How does a binder grip a site made of exposed backbone, histidine rings and small nonpolar side chains? Backbone needs hydrogen-bond partners when it gives up water, while rings and nonpolar groups need surfaces that fit closely against them. That is the problem posed here by 6-carboxy-5,6,7,8-tetrahydropterin synthase from Phycisphaerae.

The target sequence: MRLQRDVMPFQIASVRKFCAAHALKLYDGSMEPVHGHNWRVQVRVSADKLDAIGVVMDFHELEHLIDQLVVPWHNRHLNECPPFTTELNPTAENVAFHIGRSLKLPSGVTLLSVEVWETDENSALFEL

The starting binder, a nanobody of 112 residues: EVQLVESGGGLVQAGGSLRLSCVASGISVSKEDLAWYRQPPGNERDWVATILGEATFYADSVKGRFTVSRDNAKNTLYLQMNSLEPEDTATYYCWDSDSKIWGQGTLVTVSS

Co-folded model of the target and the binder:
């Protein structure tokens, strides 16, 4: 079921950063050289109603939920970390998708998007 | 024009140490994503270590024995190699992510 846009849902976002190396499998099947990025992750969530103290959810809780997913990658080689120990290429798109599918948000809070930057200039967006 | 020139290779006994240097020109090593690779005789080039800002990353086979660092004033990347093993015998290359340029390599031979 989708709500009409004239109901004005409330949104919040949190940004977390981590540093990790990765290497992508290229179109010809070869691996690119291992290289590092300062990754930036923005998670945006919504609720139809604010809670008893007027928030969508506690920002510290949102930060914690994101950190549970990204802190294990910090200062690591992503290809050696789940879920990328499989054949799943550690692209910005797959990083965003994995975070989006893995977040366990509180009742009444809906994921809107996960955006992941490899660099200041280049991002991938996973949107529901 | 980007150039990377490695030096410091040589013959060393197992358990010994060497420090490799990679002098850069045409780029600044201060904020570049820079890496060391090695190519053992008759094998493919393997990743060894990467430095980006203050973060460092190491292959499992060298973690705890090798340290990557840089000297911004000399525009130089270093690889300190300790507790060397015969399996570390290879030609060592430095690599710059943005330019995709490789150095010419420096040979390290570790004898048992």
């Amino acid at each position: 079921m989708r709500l009409q846009r004239d109901v004005m849902p409330f949104q919040i976002a949190s940004v977390r950063k981590f540093c990790a190396a990765h290497a992508l499998k290229l179109y010809d099947g070869s691996m690119e050289p291992v290289h590092g990025h300062n990754w930036r992750v923005q998670v945006r969530v919504s609720a139809d109603k604010l809670d008893a103290i007027g928030v969508v959810m506690d920002f510290h809780e949102l930060e914690h939920l994101i950190d549970q997913l990204v802190v294990p990658w910090h200062n690591r080689h992503l290809n050696e970390c789940p879920p990328f120990t499989t054949e799943l290429n550690p692209t910005a798109e797959n990083v965003a998708f994995h975070i989006g599918r893995s977040l366990k948000l509180p009742s009444g809070v809906t994921l809107l998007s996960v955006e992941v930057w490899e660099t200041d200039e280049n991002s991938a967006l996973f949107e529901l | 024009e980007v150039q990377l020139v490695e030096s410091g290779g040589g013959l060393v006994q197992a358990g010994g140490s060497l420090r490799l240097s990679c002098v850069a020109s045409g780029i600044s090593v201060s904020k570049e994503d820079l890496a060391w690779y090695r190519q053992p005789p008759g094998n493919e080039r393997d990743w060894v270590a990467t430095i980006l800002g203050e973060a460092t990353f190491y292959a499992d086979s060298v973690k705890g024995r090798f340290t990557v660092s840089r000297d911004n004033a000399k525009n130089t990347l270093y690889l300190q190699m300790n507790s060397l093993e015969p399996e570390d015998t290879a030609t060592y290359y430095c690599w710059d992510s943005d330019s995709k340029i490789w150095g010419q390599g420096t040979l390290v031979t570790v004898s048992s």

Every structure and every effect on binding here is computed, not measured. Residues are numbered sequentially along each chain, without an antibody numbering scheme.

In the starting model, the binder's CDR1 residue Asp33 rests against target His35 and hydrogen-bonds to the Gly36 backbone. In CDR2, Leu52 covers target Gly36 and His37, Ala55 meets Cys19, and Phe57 spans Cys19, Ala20, Ala21 and Asn75. Trp95 of CDR3 lies on target Pro33 and His35. From the framework, Tyr37 touches target Pro33 and hydrogen-bonds to the Val34 backbone, while Trp47 meets Val34 and His77. Each round mutates the baseline, the best design so far.

In the computational model, does D33E+A55N tighten or loosen the complex? It loosens it greatly, so the baseline stays. The mutations lengthen the acid that bonds to target Gly36 and put an amide in place of the methyl against target Cys19. The variant has no reliable pose, so the loss cannot be traced to either contact.

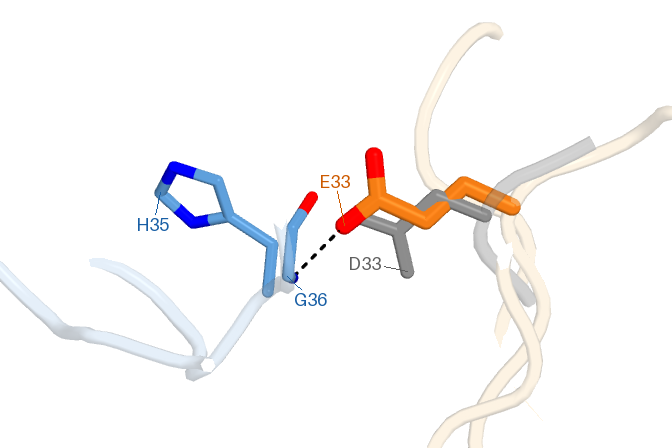
D33E beside target His35 and Gly36, with the old side chain gray, the new one orange and target residues blue. Here and below, any dashes link polar atoms that lie close in one sampled model; a bond that most other predictions lack is treated as absent in the text.

What is your verdict on F57S+W95Q: a help, a hindrance, or neither? A large predicted hindrance, and it is dropped. Two binder rings give way to smaller polar groups, which probably uncovers the target's Cys19 to Ala21 stretch along with Pro33 and His35.

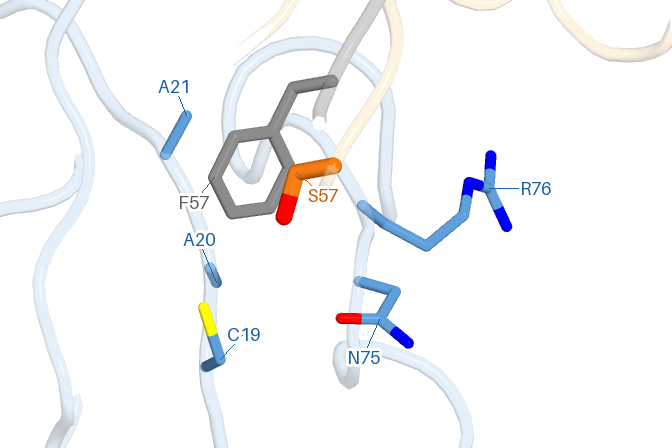
F57S beside target Cys19, Ala20, Ala21, Asn75 and Arg76.

Does E32H+L52F+A55N leave the target bound more firmly than the baseline does? No, less firmly by prediction, and none is kept. Binder Glu32 has no lasting target contact, while the other two mutations add bulk facing target Cys19, Gly36 and His37. The new arrangement is too uncertain to show which is responsible.

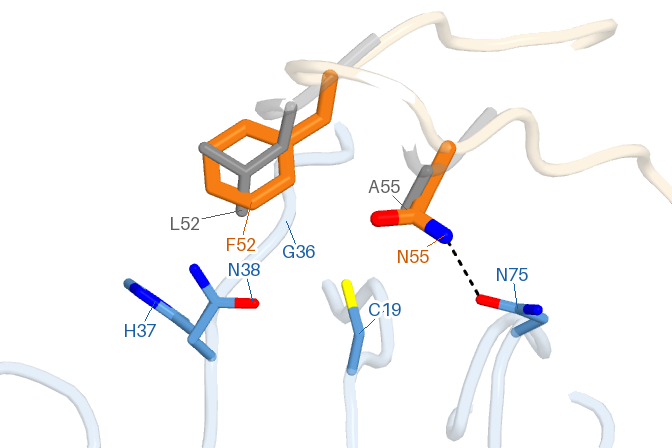
L52F and A55N beside target Cys19, Gly36, His37, Asn38 and Asn75.

Does F57W+S97T reduce the binder's affinity? Yes, predicted affinity seems to decrease, and the baseline holds. Tryptophan may be too large for the place Phe57 occupies over the target's alanines. However, binder Ser97, which grazes target His35, gains a methyl in the same round.

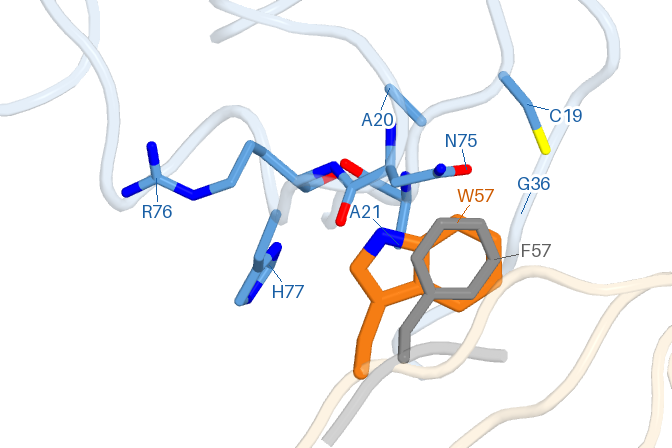
F57W beside target Cys19 to Ala21, Gly36 and Asn75 to His77.

Does K31E+D33E+S97H tighten or loosen the modelled complex? It loosens it and is set aside. A charge is reversed at binder position 31, which has no stable partner, and two side chains beside target His35 grow. Without a dependable pose, the contacts offer no explanation.

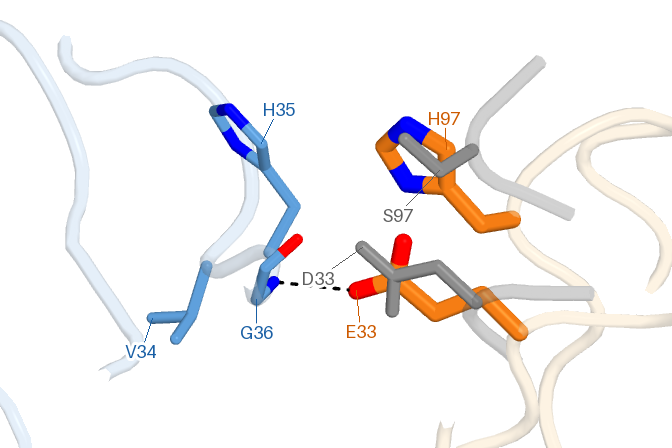
D33E and S97H beside target Val34, His35 and Gly36.

Is T50I+F57L+S97N a help, a hindrance, or neither? A hindrance in the model, so it is discarded. Leucine is nonpolar but may cover less of the target than the flat Phe57 ring. Binder Thr50, lightly touching target Val34 and Gly36, changes too, as does Ser97, so the cause stays open.

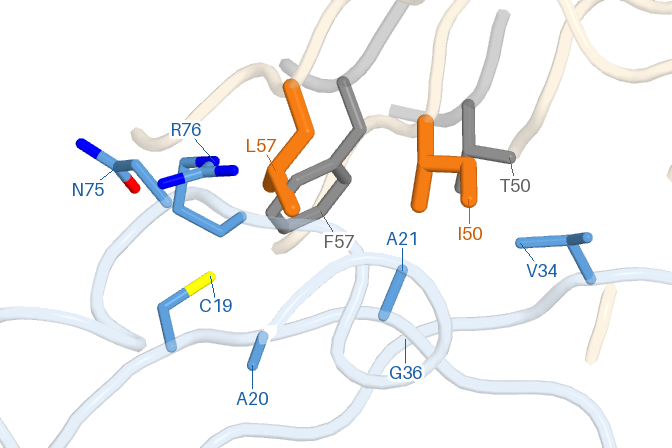
F57L and T50I beside target Cys19 to Ala21, Val34, Gly36, Asn75 and Arg76.

Would you expect D33Y+F57Y to hold the target more firmly? The prediction is far less firmly, leaving the baseline in place. A bulky ring replaces the small acid bonded to target Gly36, and the ring over the target's alanines gains a hydroxyl. Either could crowd a close fit.

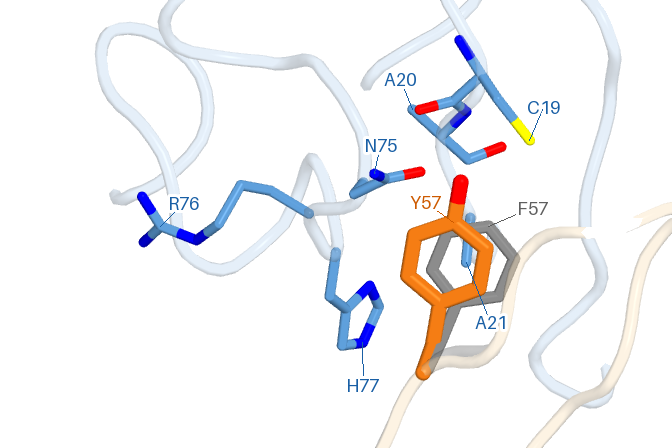
F57Y, laid onto the baseline's pose, beside target Cys19 to Ala21 and Asn75 to His77.

Does D33N+L52F+S97H reduce affinity? No, predicted affinity seems to increase, and this becomes the baseline. Binder Asn33 keeps the His35 contact and the hydrogen bond to the target's Gly36 backbone, and now nestles against Gly36 as well. Phe52 reaches target Cys19 in addition to Gly36 and His37, and His97 lies against target His35, which serine only grazed.

Elsewhere, binder Thr50 gains a hydrogen bond to the target's Val34 backbone, and Lys63 forms a salt bridge with target Glu80. Ala55 and Phe57 ease off target Cys19, and Trp95 off His35. Broader ring coverage plausibly helps, since glycine leaves the target's backbone open to a flat partner, but no single mutation can take the credit.

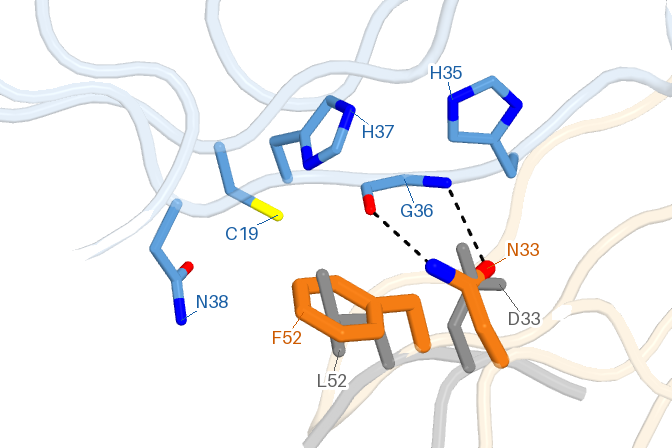
L52F and D33N beside target Cys19 and His35 to Asn38.

Does N33E+A55N tighten or loosen the modelled complex? It tightens it greatly, and both mutations carry forward. Binder Glu33 retains the target His35 contact and Gly36 hydrogen bond, though it no longer presses on Gly36. Where Ala55 only brushed target Cys19 and Asn75, Asn55 sits against the first and hydrogen-bonds to the second, as an amide is well suited to do.

Binder Phe57 adds contacts with target Cys19 and Gly36, and Asp60 forms a salt bridge with target Arg76. The recent Thr50 and Lys63 bonds disappear, as does Tyr37's contact with target Pro33. Glu33 and Asn55 fared badly together in the first round, so their value apparently depends on Phe52, His97 or both.

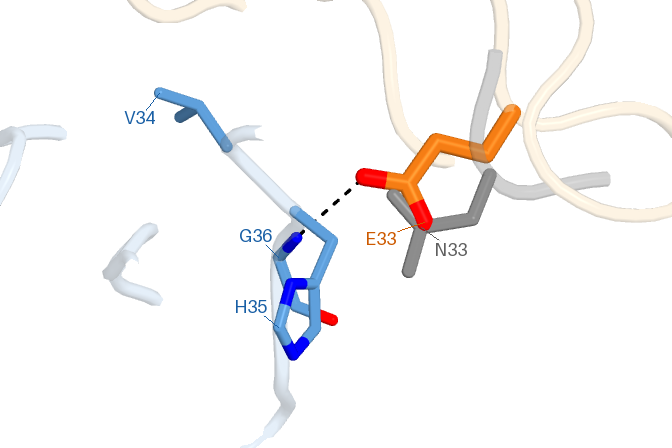
N33E beside target Val34, His35 and Gly36.

What is your verdict on E32H+Y58H? A large predicted hindrance, and it is not kept. Binder Glu32 has no steady partner on the target, and Tyr58 of CDR2 only skims target Glu80, so the contacts do not explain the loss.

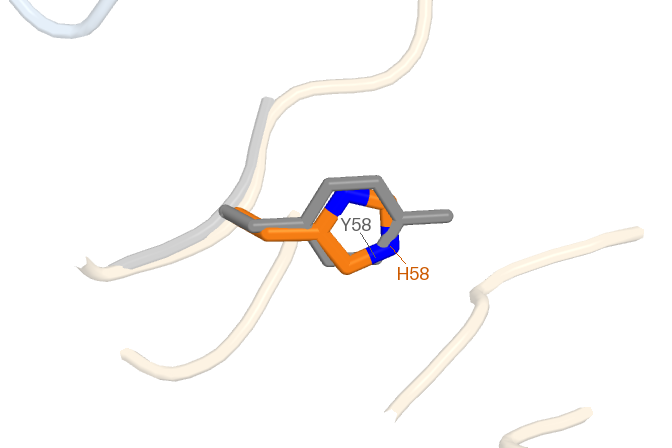
Y58H, laid onto the baseline's pose, with no target residue near enough to draw.

Does S28T+E32H+Y58H leave the target bound more firmly than the baseline does? No, far less firmly in the model, and the baseline stands. Adding a methyl at binder position 28, a CDR1 site without lasting target contact, does not rescue the previous pair.

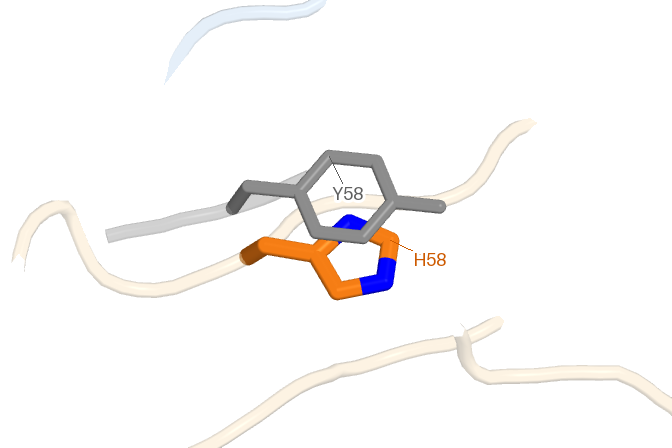
Y58H, with no target residue close enough to show.

Does F57K+Y58I+A59Y reduce affinity? Yes, predicted affinity seems to fall sharply, and the set is dropped. Binder Phe57 by now covers target Cys19 to Ala21, Gly36, Asn75 and Arg76. Lysine would trade that broad face for a positive charge near an arginine, a plausible penalty, although the two mutations near target Glu80 may contribute.

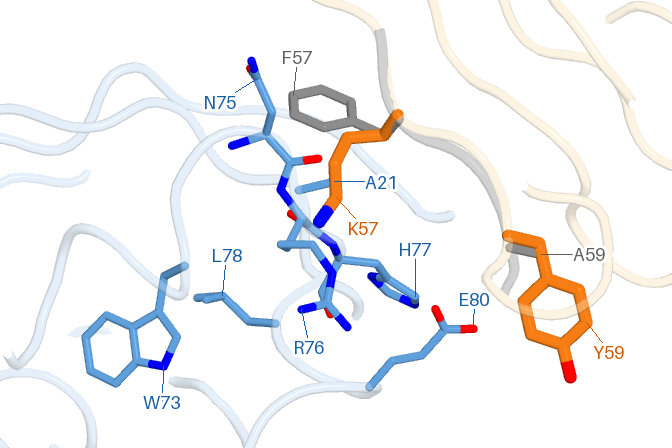
F57K and A59Y, laid onto the baseline's pose, beside target Ala21, Trp73, Asn75 to Leu78 and Glu80.

Does E33W+N55I tighten or loosen the computed complex? It loosens it greatly, so neither is kept. Both binder positions supply hydrogen bonds, to target Gly36 and Asn75 respectively. Isoleucine's side chain cannot make one, and tryptophan is much bulkier than glutamate, so both links are probably at risk.

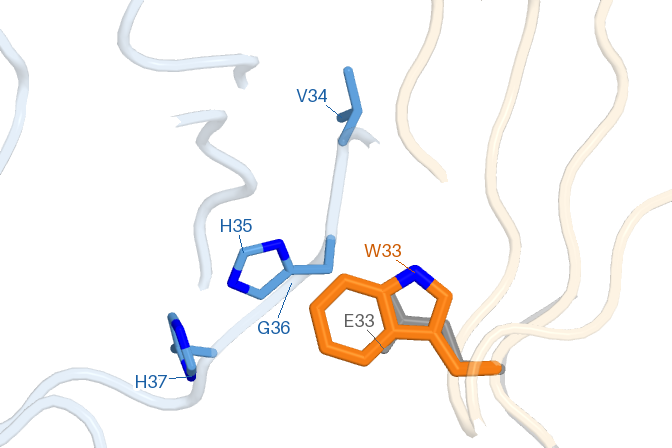
E33W, laid onto the baseline's pose, beside target Val34 to His37.

Would you call N55Y+Y58Q a help, a hindrance, or neither? A large hindrance by prediction, and the baseline remains. Tyrosine may not fit where the compact Asn55 meets target Cys19 and Asn75, though its effect cannot be separated from that of glutamine at binder position 58.

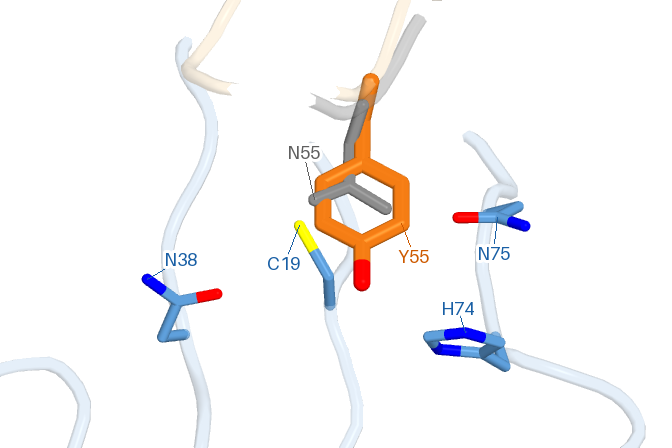
N55Y beside target Cys19, Asn38, His74 and Asn75.

Does N55G+Y58F hold the target more firmly? No, far less firmly in the model, and it is set aside. Binder position 58 loses only a hydroxyl, whereas position 55 loses the whole side chain facing target Cys19 and Asn75 and gains flexibility. Glycine is the likelier cause, but this round does not isolate it.

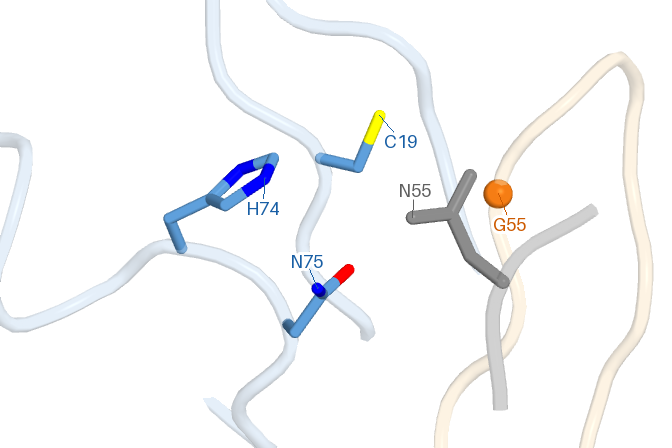
N55G beside target Cys19, His74 and Asn75.

Does S28T+Y58H reduce affinity? No, predicted affinity seems to increase, and the pair joins the baseline. The contacts do not show why: binder Thr28 still has no steady partner, and His58 skims target Glu80 as tyrosine did. Yet this variant differs from the much poorer S28T+E32H+Y58H only in keeping Glu32. That singles out E32H as harmful in this setting, perhaps through the shape or charge of CDR1.

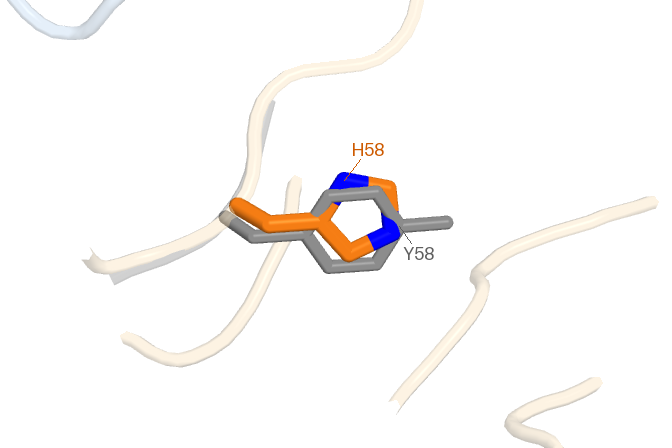
Y58H, with no target residue within drawing range.

Does E33T+H58Y+H97D tighten or loosen the modelled complex? It loosens it greatly and is discarded. Threonine may be too short to reach the target's Gly36 backbone, and aspartate removes the binder ring lying against target His35. Position 58 also reverts to tyrosine, so the loss cannot be assigned to one mutation.

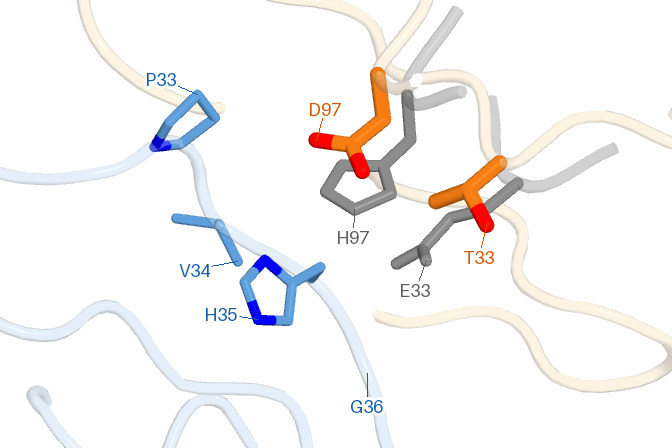
E33T and H97D beside target Pro33, Val34, His35 and Gly36.

The best design overall carries S28T+D33E+L52F+A55N+Y58H+S97H. It is predicted to bind far better than the start, and its interface is modelled with confidence.

Its sequence: EVQLVESGGGLVQAGGSLRLSCVASGITVSKEELAWYRQPPGNERDWVATIFGENTFHADSVKGRFTVSRDNAKNTLYLQMNSLEPEDTATYYCWDHDSKIWGQGTLVTVSS

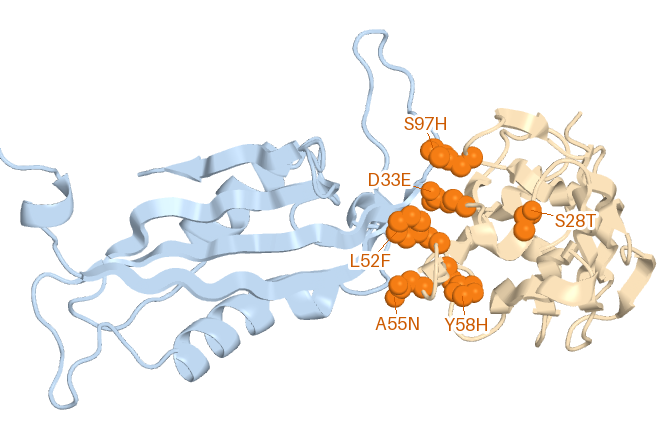
The whole final complex, with the target pale blue, the binder pale orange and side chains that differ from the start as orange spheres.

What, then, does this target want? The predictions favor hydrogen bonds to its exposed backbone, surrounded by rings. Binder Glu33 bonds to target Gly36, and Tyr37 to target Val34. Phe52 covers target Cys19, Gly36 and His37, while Phe57 spreads over target Cys19 to Ala21, Gly36 and Asn75. His97 meets target His35, Trp95 target Pro33, and Trp47 target Val34 and His77. A compact amide at binder position 55 pairs with target Asn75, and Asp60 offers an acid to target Arg76. Glu33 and Asn55 are favored as a pair once Phe52 and His97 are present.

The predictions argue against replacing binder Phe57, putting a large ring at position 33, or exchanging Asn55 for glycine, isoleucine or tyrosine, although each was tested only alongside other mutations. They also favor keeping binder Glu32 over histidine, even though it makes no steady contact with the target.